Side-chain substitutions in a minibinder for a phage tail assembly chaperone

The target is the phage tail assembly chaperone protein (TAC) from the Terrabacteria group, or possibly one domain of it: MGKMGVTLELDRPRTLRYGMNALVKIEELTGKPISKLDLENISMKDLRTIVYGGLFHEDKSLTPEVVGNLIDEYSSMETVAEKLGKAMELAFGGGKSKRPAVKKNKEENGALTDS

The starting binder has 94 residues: NEAILARRRQAYRFLAMLYGIAAAIYHLYFPGGDAPDRLERLYRQAERAHRRLARARRFSDDPDEPFRAYLRLRRAFRRFHRQLLASIEEKERQ

Co-folded model of the target and the binder:
């Protein structure tokens, strides 16, 4: 799991990050592992839960409902969607994104495909 | 028309998010290149289409180029995602 996250501009800058605890929280609230979500017909309820799961590590006082209000008030679902996709790629974007500090210089993000 | 372009941008961002989630699931279940050949091929096709959309959005002056890249990603994503679900189901039976 990656430790890196993406900044989401809400009531204050917050880090969206998907580690094991985020995946567990999402599964707990949706009743199914993320691999079983119907991505072609994903609901706004499930999307909100996925966003909430990614914010939980930094602020345990949040709820899915509060997260929904923060998105409505300070951002938009389209902006959050873009950030969510990037955060997922950072967390799980393949073993090739792991770079030793020594000399390996692979592209870090959108260039995940170069290797 | 600005309304059409705004709707397209919303669609681009949403599809990129769906791809990102599916790619994350792929790496979670098939780490280190453990994927069946067909699934890996479909993943690479979706990955290329995702990169092409991202590049078209950043660098193209033609508003139809990102839309054509979006349509290609949508098709590649659907194929990749359907095969991903099938491959996970098969792996869980074993």
């Amino acid at each position: 799991m990656g430790k890196m996250g993406v900044t989401l501009e809400l009531d204050r800058p917050r880090t969206l990050r998907y580690g094991m605890n985020a995946l567990v929280k999402i599964e707990e609230l949706t009743g199914k592992p993320i691999s079983k979500l119907d991505l072609e017909n994903i609901s706004m309820k499930d999307l909100r839960t996925i966003v909430y799961g990614g914010l939980f590590h930094e602020d345990k006082s949040l709820t899915p409902e509060v997260v929904g209000n923060l998105i409505d008030e300070y951002s938009s679902m389209e902006t959050v969607a873009e950030k969510l996709g990037k955060a997922m790629e950072l967390a799980f974007g393949g073993g090739k994104s792991k770079r030793p500090a020594v000399k390996k210089n692979k592209e870090e993000n959108g260039a995940l495909t170069d290797s | 028309n600005e309304a059409i372009l705004a709707r397209r941008r919303q669609a681009y961002r949403f599809l990129a998010m769906l791809y990102g989630i599916a790619a994350a699931i792929y790496h979670l279940y098939f780490p280190g290149g453990d994927a069946p050949d067909r699934l890996e091929r479909l993943y690479r096709q979706a990955e290329r289409a995702h990169r092409r959309l991202a590049r078209a959005r950043r660098f193209s002056d033609d508003p139809d180029e990102p839309f054509r890249a979006y349509l290609r990603l949508r098709r590649a994503f659907r194929r990749f995602h359907r095969q991903l679900l099938a491959s996970i189901e098969e792996k869980e039976r074993q």

The site is largely hydrophobic, with target residues I34, L47, A81, L84, M88 and F92 in helices and L39 and I42 in a loop. It also includes polar S35 and acidic E40, E78 and E82. The binder meets it mainly through helix 1, with help from helix 3. All structures and binding effects here are computed predictions, not measurements.

1. With I21F+R51N in place, the binder is predicted to bind far worse than the starting design. Binder I21 lies against target L39, L84 and M88; phenylalanine keeps L39 and M88 but trades L84 for I50. Binder position 51 makes no lasting target contact in either form, so a poorly fitting ring is the likelier cause, though it is not tested alone.

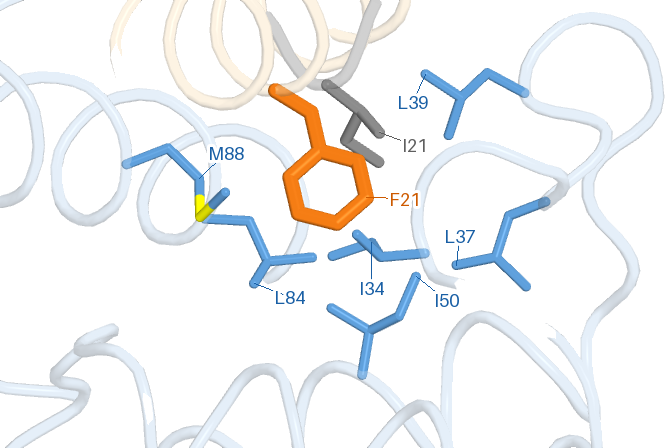
Binder I21F near target L39, I50, L84 and M88, with the old side chain gray, the new one orange and target residues blue. Only one of the repeated predictions is pictured each time, with dashes for its possible hydrogen bonds; only those that persist from model to model count as bonds in the text.

2. M17V+I25L greatly destabilizes the modelled complex. Binder M17 originally reaches target L47, A81 and L84, while binder I25 rests on target I34 and S35. The variant cannot be placed reliably on the target. Both substitutions stay hydrophobic, which suggests that shape matters at one or both positions.

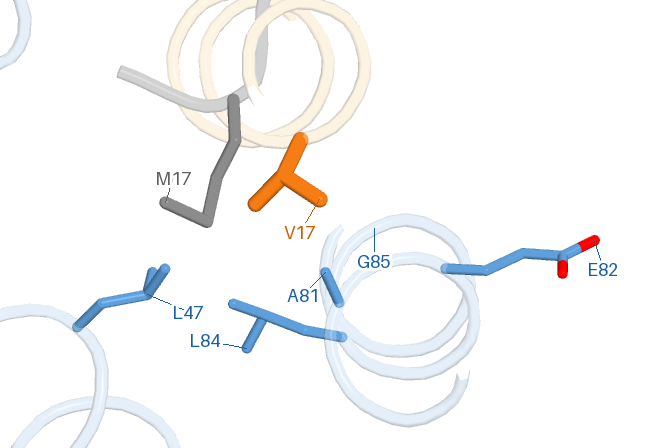
Binder M17V with target L47, A81 and L84.

3. The expected effect of M17I on affinity is strongly detrimental. Again no dependable binding arrangement emerges, and here a single substitution is responsible. Methionine is flexible and unbranched, whereas isoleucine branches next to the backbone and may fit poorly among target L47, A81 and L84.

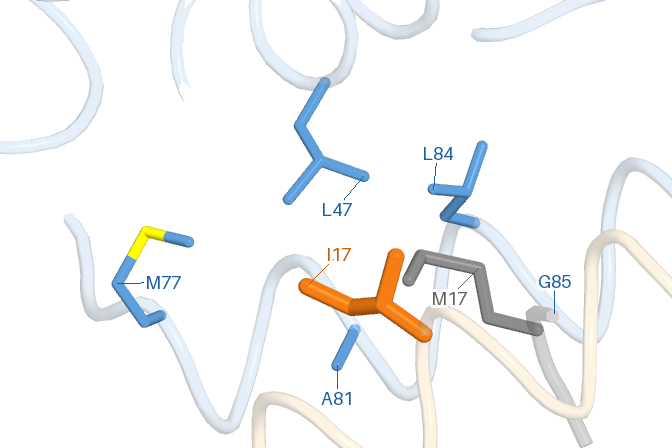
Binder M17I with target L47, M77, A81 and L84.

4. As a result of A22G+R51V, predicted affinity is neither appreciably gained nor lost. Binder position 22 only grazes target L39 before and after, and binder position 51 still has no steady partner. The binder shifts on the target, but neither side chain seems to contribute much. The starting design remains the best so far.

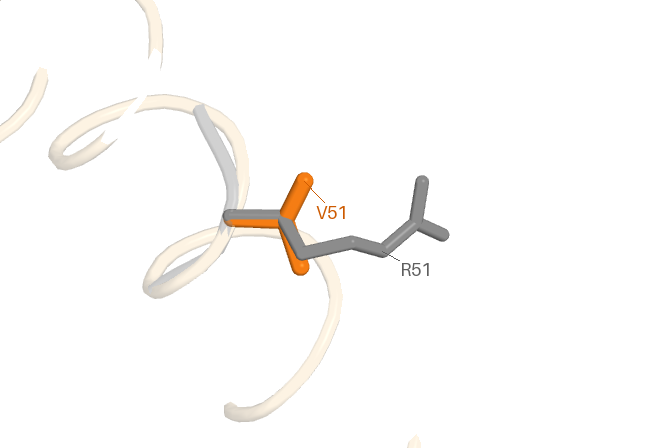
Binder R51V, with the old binder laid onto the new pose and no target residue close enough to draw.

5. The design with A24V+I88E is predicted to bind more weakly than the best design so far. Valine keeps alanine's contacts with target M88 and F92. Binder E88 gains a hydrogen bond to target S35, and binder H81 gains one to the backbone of target L39, while binder H27 loses target G93. These contacts do not readily explain the decline, and added hydrogen bonds evidently guarantee no gain.

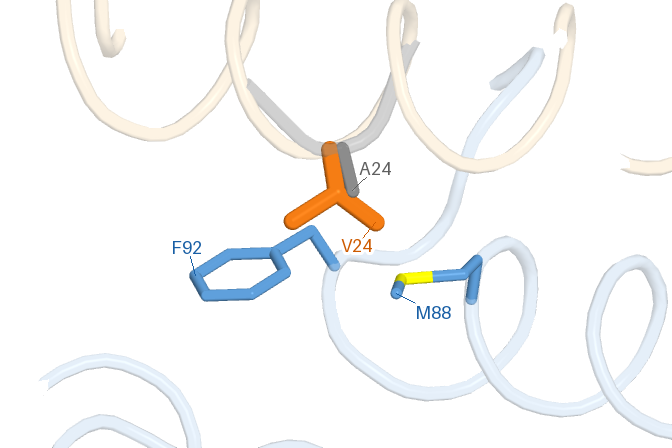
Binder A24V with target M88 and F92, the old binder laid onto the new pose.

6. What A22F+R82K does to predicted binding is weaken it greatly. Binder A22 and R82 originally just brush target L39 and E40, respectively, and the variant has no trustworthy placement. Since glycine is tolerated at position 22, crowding by the large ring is plausible, but R82K may share the blame.

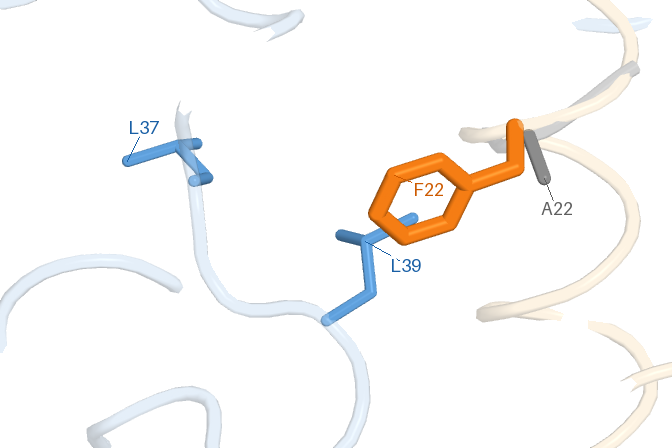
Binder A22F with target L37 and L39, the variant laid onto the earlier design's pose.

7. With F14S+M17E in place, the binder is expected to bind far worse. Binder F14 originally covers target I42 and L47, beside the patch held by binder M17. The variant's position is uncertain. Removing an aromatic ring and bringing a charge to a nonpolar surface could each be costly.

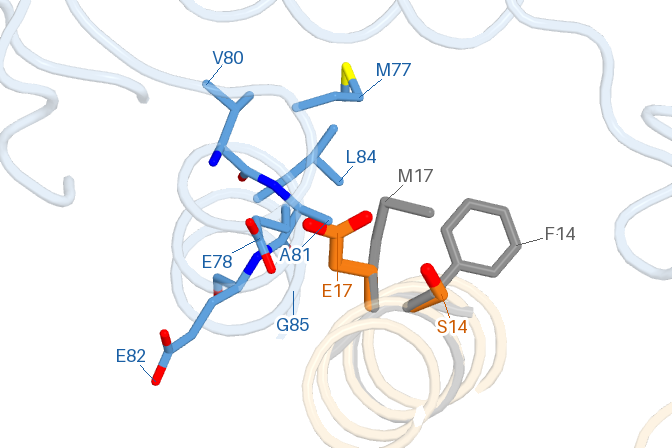
Binder M17E+F14S near target M77, A81 and L84, the variant laid onto the earlier design's pose.

8. I21M+A24V sharply destabilizes the computed complex. The original residues both contact target M88, and the variant has no reliable pose from which to read new contacts. Both designs containing A24V fare worse, as do both that replace binder I21, but none isolates either change.

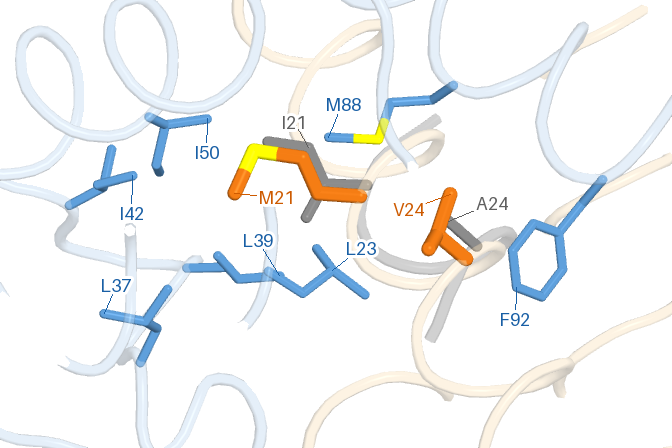
Binder I21M+A24V with target L39, I50, M88 and F92.

9. Essentially no effect on affinity is expected from E47D. Binder E47, on helix 2, has only a glancing contact with target K96, which the shorter aspartate gives up. That contact appears dispensable.

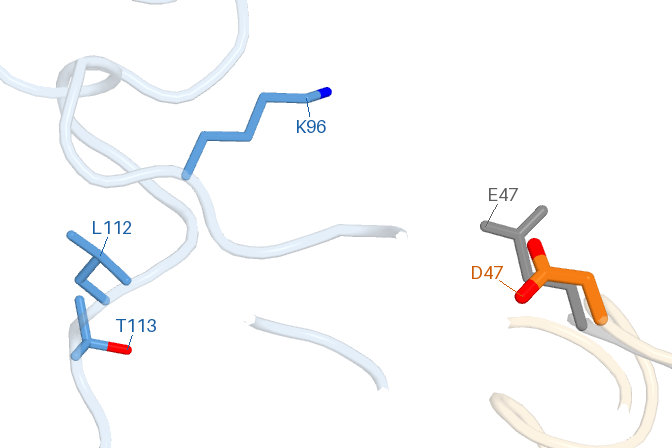
Binder E47D with target K96, L112 and T113.

10. After F77Y, predicted affinity stays about the same. The ring on binder helix 3 goes from resting on target L39 to skimming L39 and E40. Elsewhere, binder Y19 meets target E89 and binder R57 forms a salt bridge with target E82, while binder I21 loses target M88. These changes may offset one another, and the substitution is not kept.

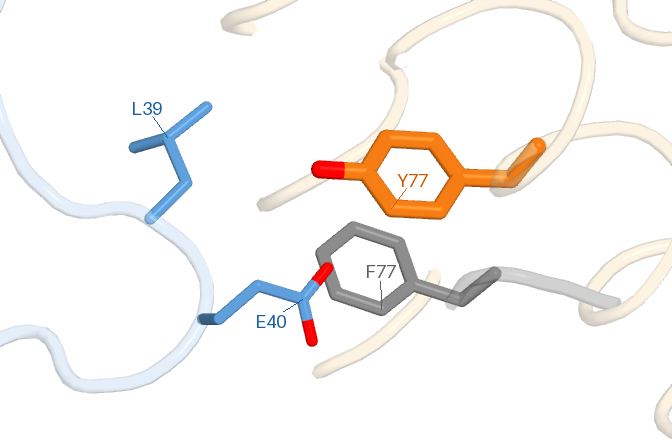
Binder F77Y with target L39 and E40.

11. The R13A design is predicted to bind more strongly than the best design so far. Binder R13, on helix 1, forms salt bridges with target E78 and E82. Alanine gives up both while still touching E78, and binder Q10 loses its contact with that residue. The contacts do not explain the gain; perhaps the salt bridges fail to repay the cost of immobilizing and partly dehydrating a long, charged side chain. R13A is carried forward.

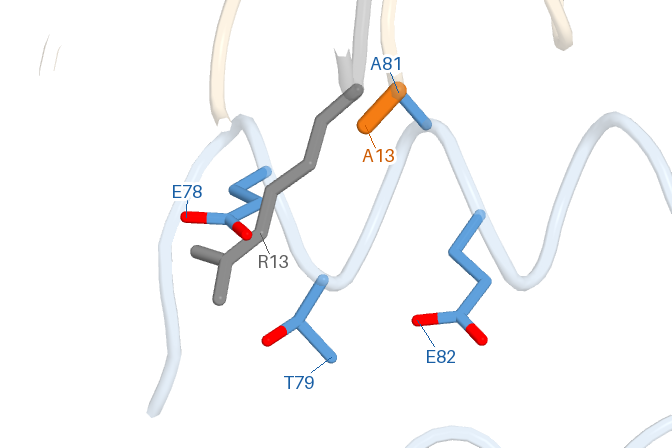
Binder R13A with target E78, A81 and E82.

12. H27F leaves predicted binding about as it is in the R13A design. Binder H27 touches target F92, G93 and G94, whereas phenylalanine keeps only the glycines. A more hydrophobic ring seems to offer nothing here, so histidine stays.

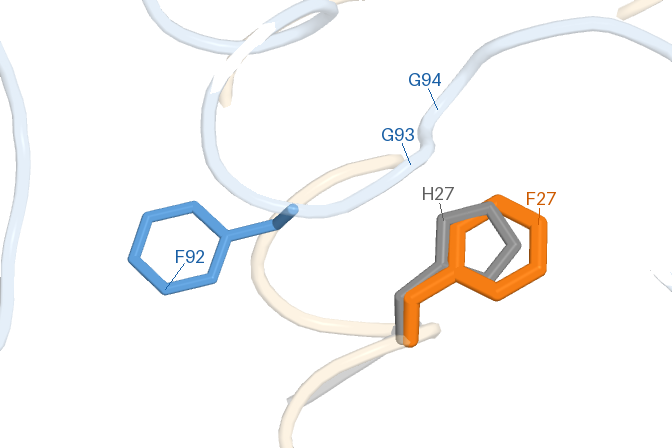
Binder H27F with target F92, G93 and G94, the old binder laid onto the new pose.

13. With M17V+F59Q in place, modelled binding is far worse. Valine still touches target L47, A81 and L84, but binder I21 loses target L84 and M88, even as binder L18 gains target L39. Binder position 59 has no persistent target contact. The shorter, branched valine may disturb neighboring packing, although an effect of F59Q on the binder's fold cannot be excluded.

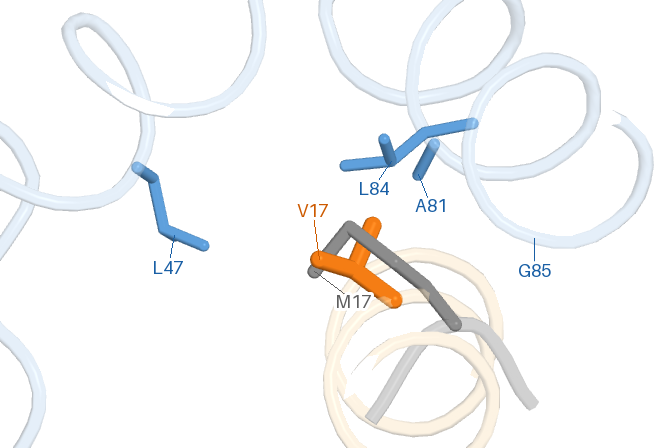
Binder M17V with target L47, A81, L84 and G85.

14. G20Q+A24F stabilizes the predicted complex. Binder G20 scarcely reaches target M88, whereas glutamine settles against target G85. Binder F24 keeps alanine's partners, target M88 and F92, and extends to L23 and A91; binder H27 loses target G93. The ring plausibly buries hydrophobic surface beyond the reach of alanine or valine, but the credit belongs to the pair. Both substitutions join R13A in the best design so far.

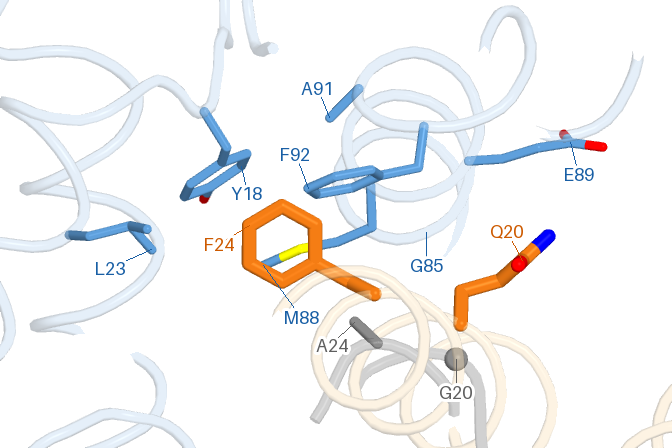
Binder G20Q+A24F with target L23, G85, M88, A91 and F92.

15. The computed effect of A13S+M17I on affinity is highly detrimental. Serine contacts target M77, where alanine only brushes target E78, A81 and E82. Isoleucine keeps target L47 and A81 but loses L84, as does binder I21, and binder R57 loses its salt bridge with target E82. New contacts elsewhere do not appear to compensate. Given design 3, M17I is the main suspect.

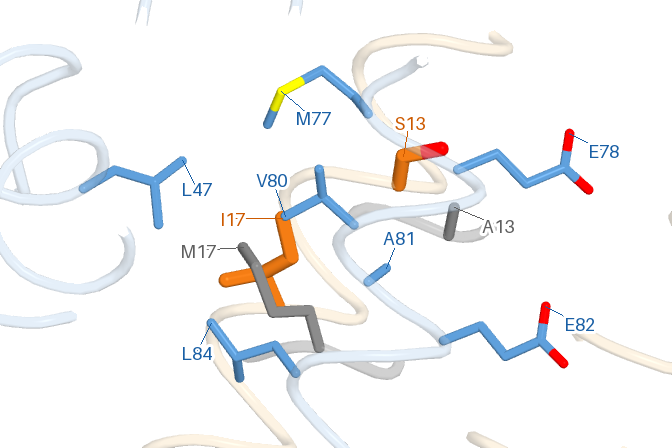
Binder A13S+M17I with target L47, M77, A81 and L84.

16. As a result of M17F, much predicted affinity is lost. The ring retains methionine's partners and adds target V51, M77 and V80, yet binder I21 again loses target L84. A rigid ring may reach more residues while spoiling the fit one helical turn away.

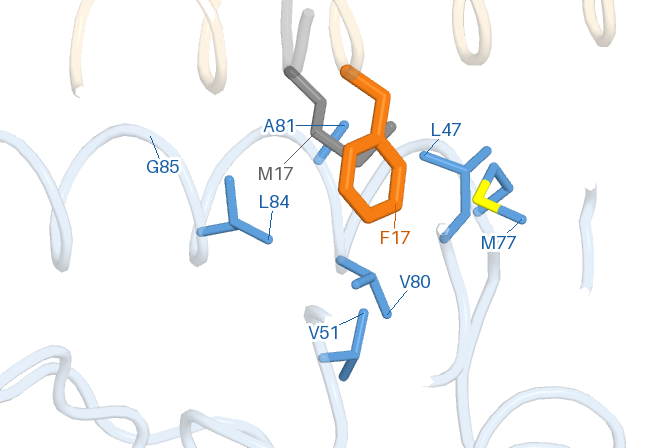
Binder M17F with target L47, V51, M77, V80, A81 and L84.

17. The M17Y design is expected to bind far more weakly than the best design so far. Tyrosine keeps methionine's partners, adds target M77 and forms a hydrogen bond to the backbone of target L47. Binder F24, however, loses target A91. The contacts alone hardly account for so large a drop; the ring's bulk or the burial of its hydroxyl may contribute.

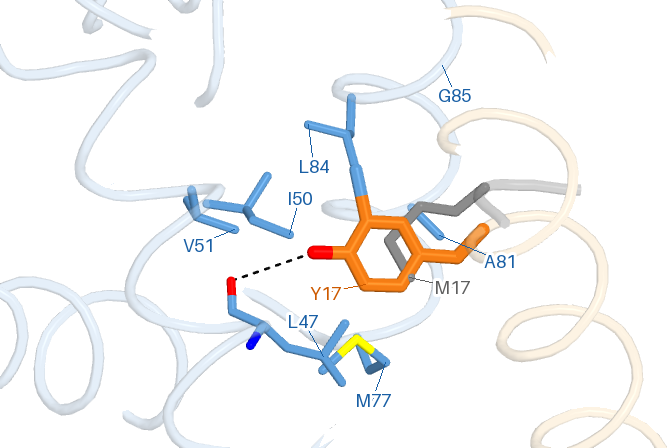
Binder M17Y with target L47, M77, A81 and L84.

The best design overall is design 14, which carries R13A+G20Q+A24F and is predicted to bind far better than the start, with a confidently modelled interface: NEAILARRRQAYAFLAMLYQIAAFIYHLYFPGGDAPDRLERLYRQAERAHRRLARARRFSDDPDEPFRAYLRLRRAFRRFHRQLLASIEEKERQ

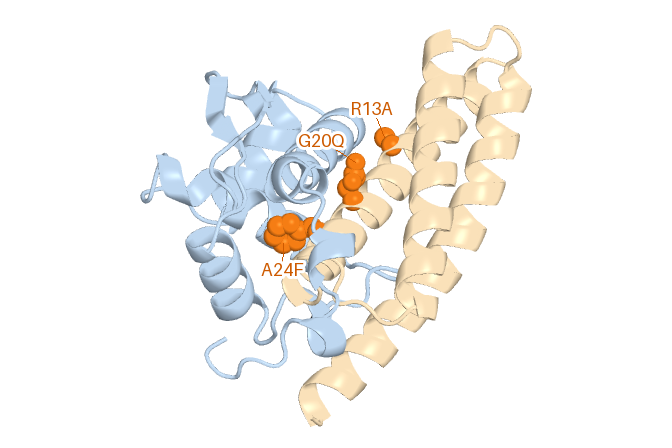
The whole final complex, with the target pale blue, the binder pale orange and side chains that differ from the start as orange spheres.

The predictions favor a closely fitted hydrophobic face on binder helix 1. Binder F14 and M17 cover the region around target L47 and A81, binder I21 spans target L39, L84 and M88, and binder I25 meets target I34 and S35. Position 17 shows the clearest preference, for flexible, unbranched methionine: every design with a branched, aromatic or charged replacement fares far worse. Paired substitutions also favor keeping isoleucine at 21 and combining a large aromatic residue at 24 with glutamine at 20.

Around this core, binder Y29 forms a hydrogen bond with target S35, and binder R57 and R82 form salt bridges with target E82 and E40, respectively, though none of these residues is tested alone. At binder position 13, small alanine is favored over arginine despite the acidic neighbors. The predictions argue against replacing binder M17 and, less certainly, against bulk at 22, valine at 24 or a small polar residue at 14.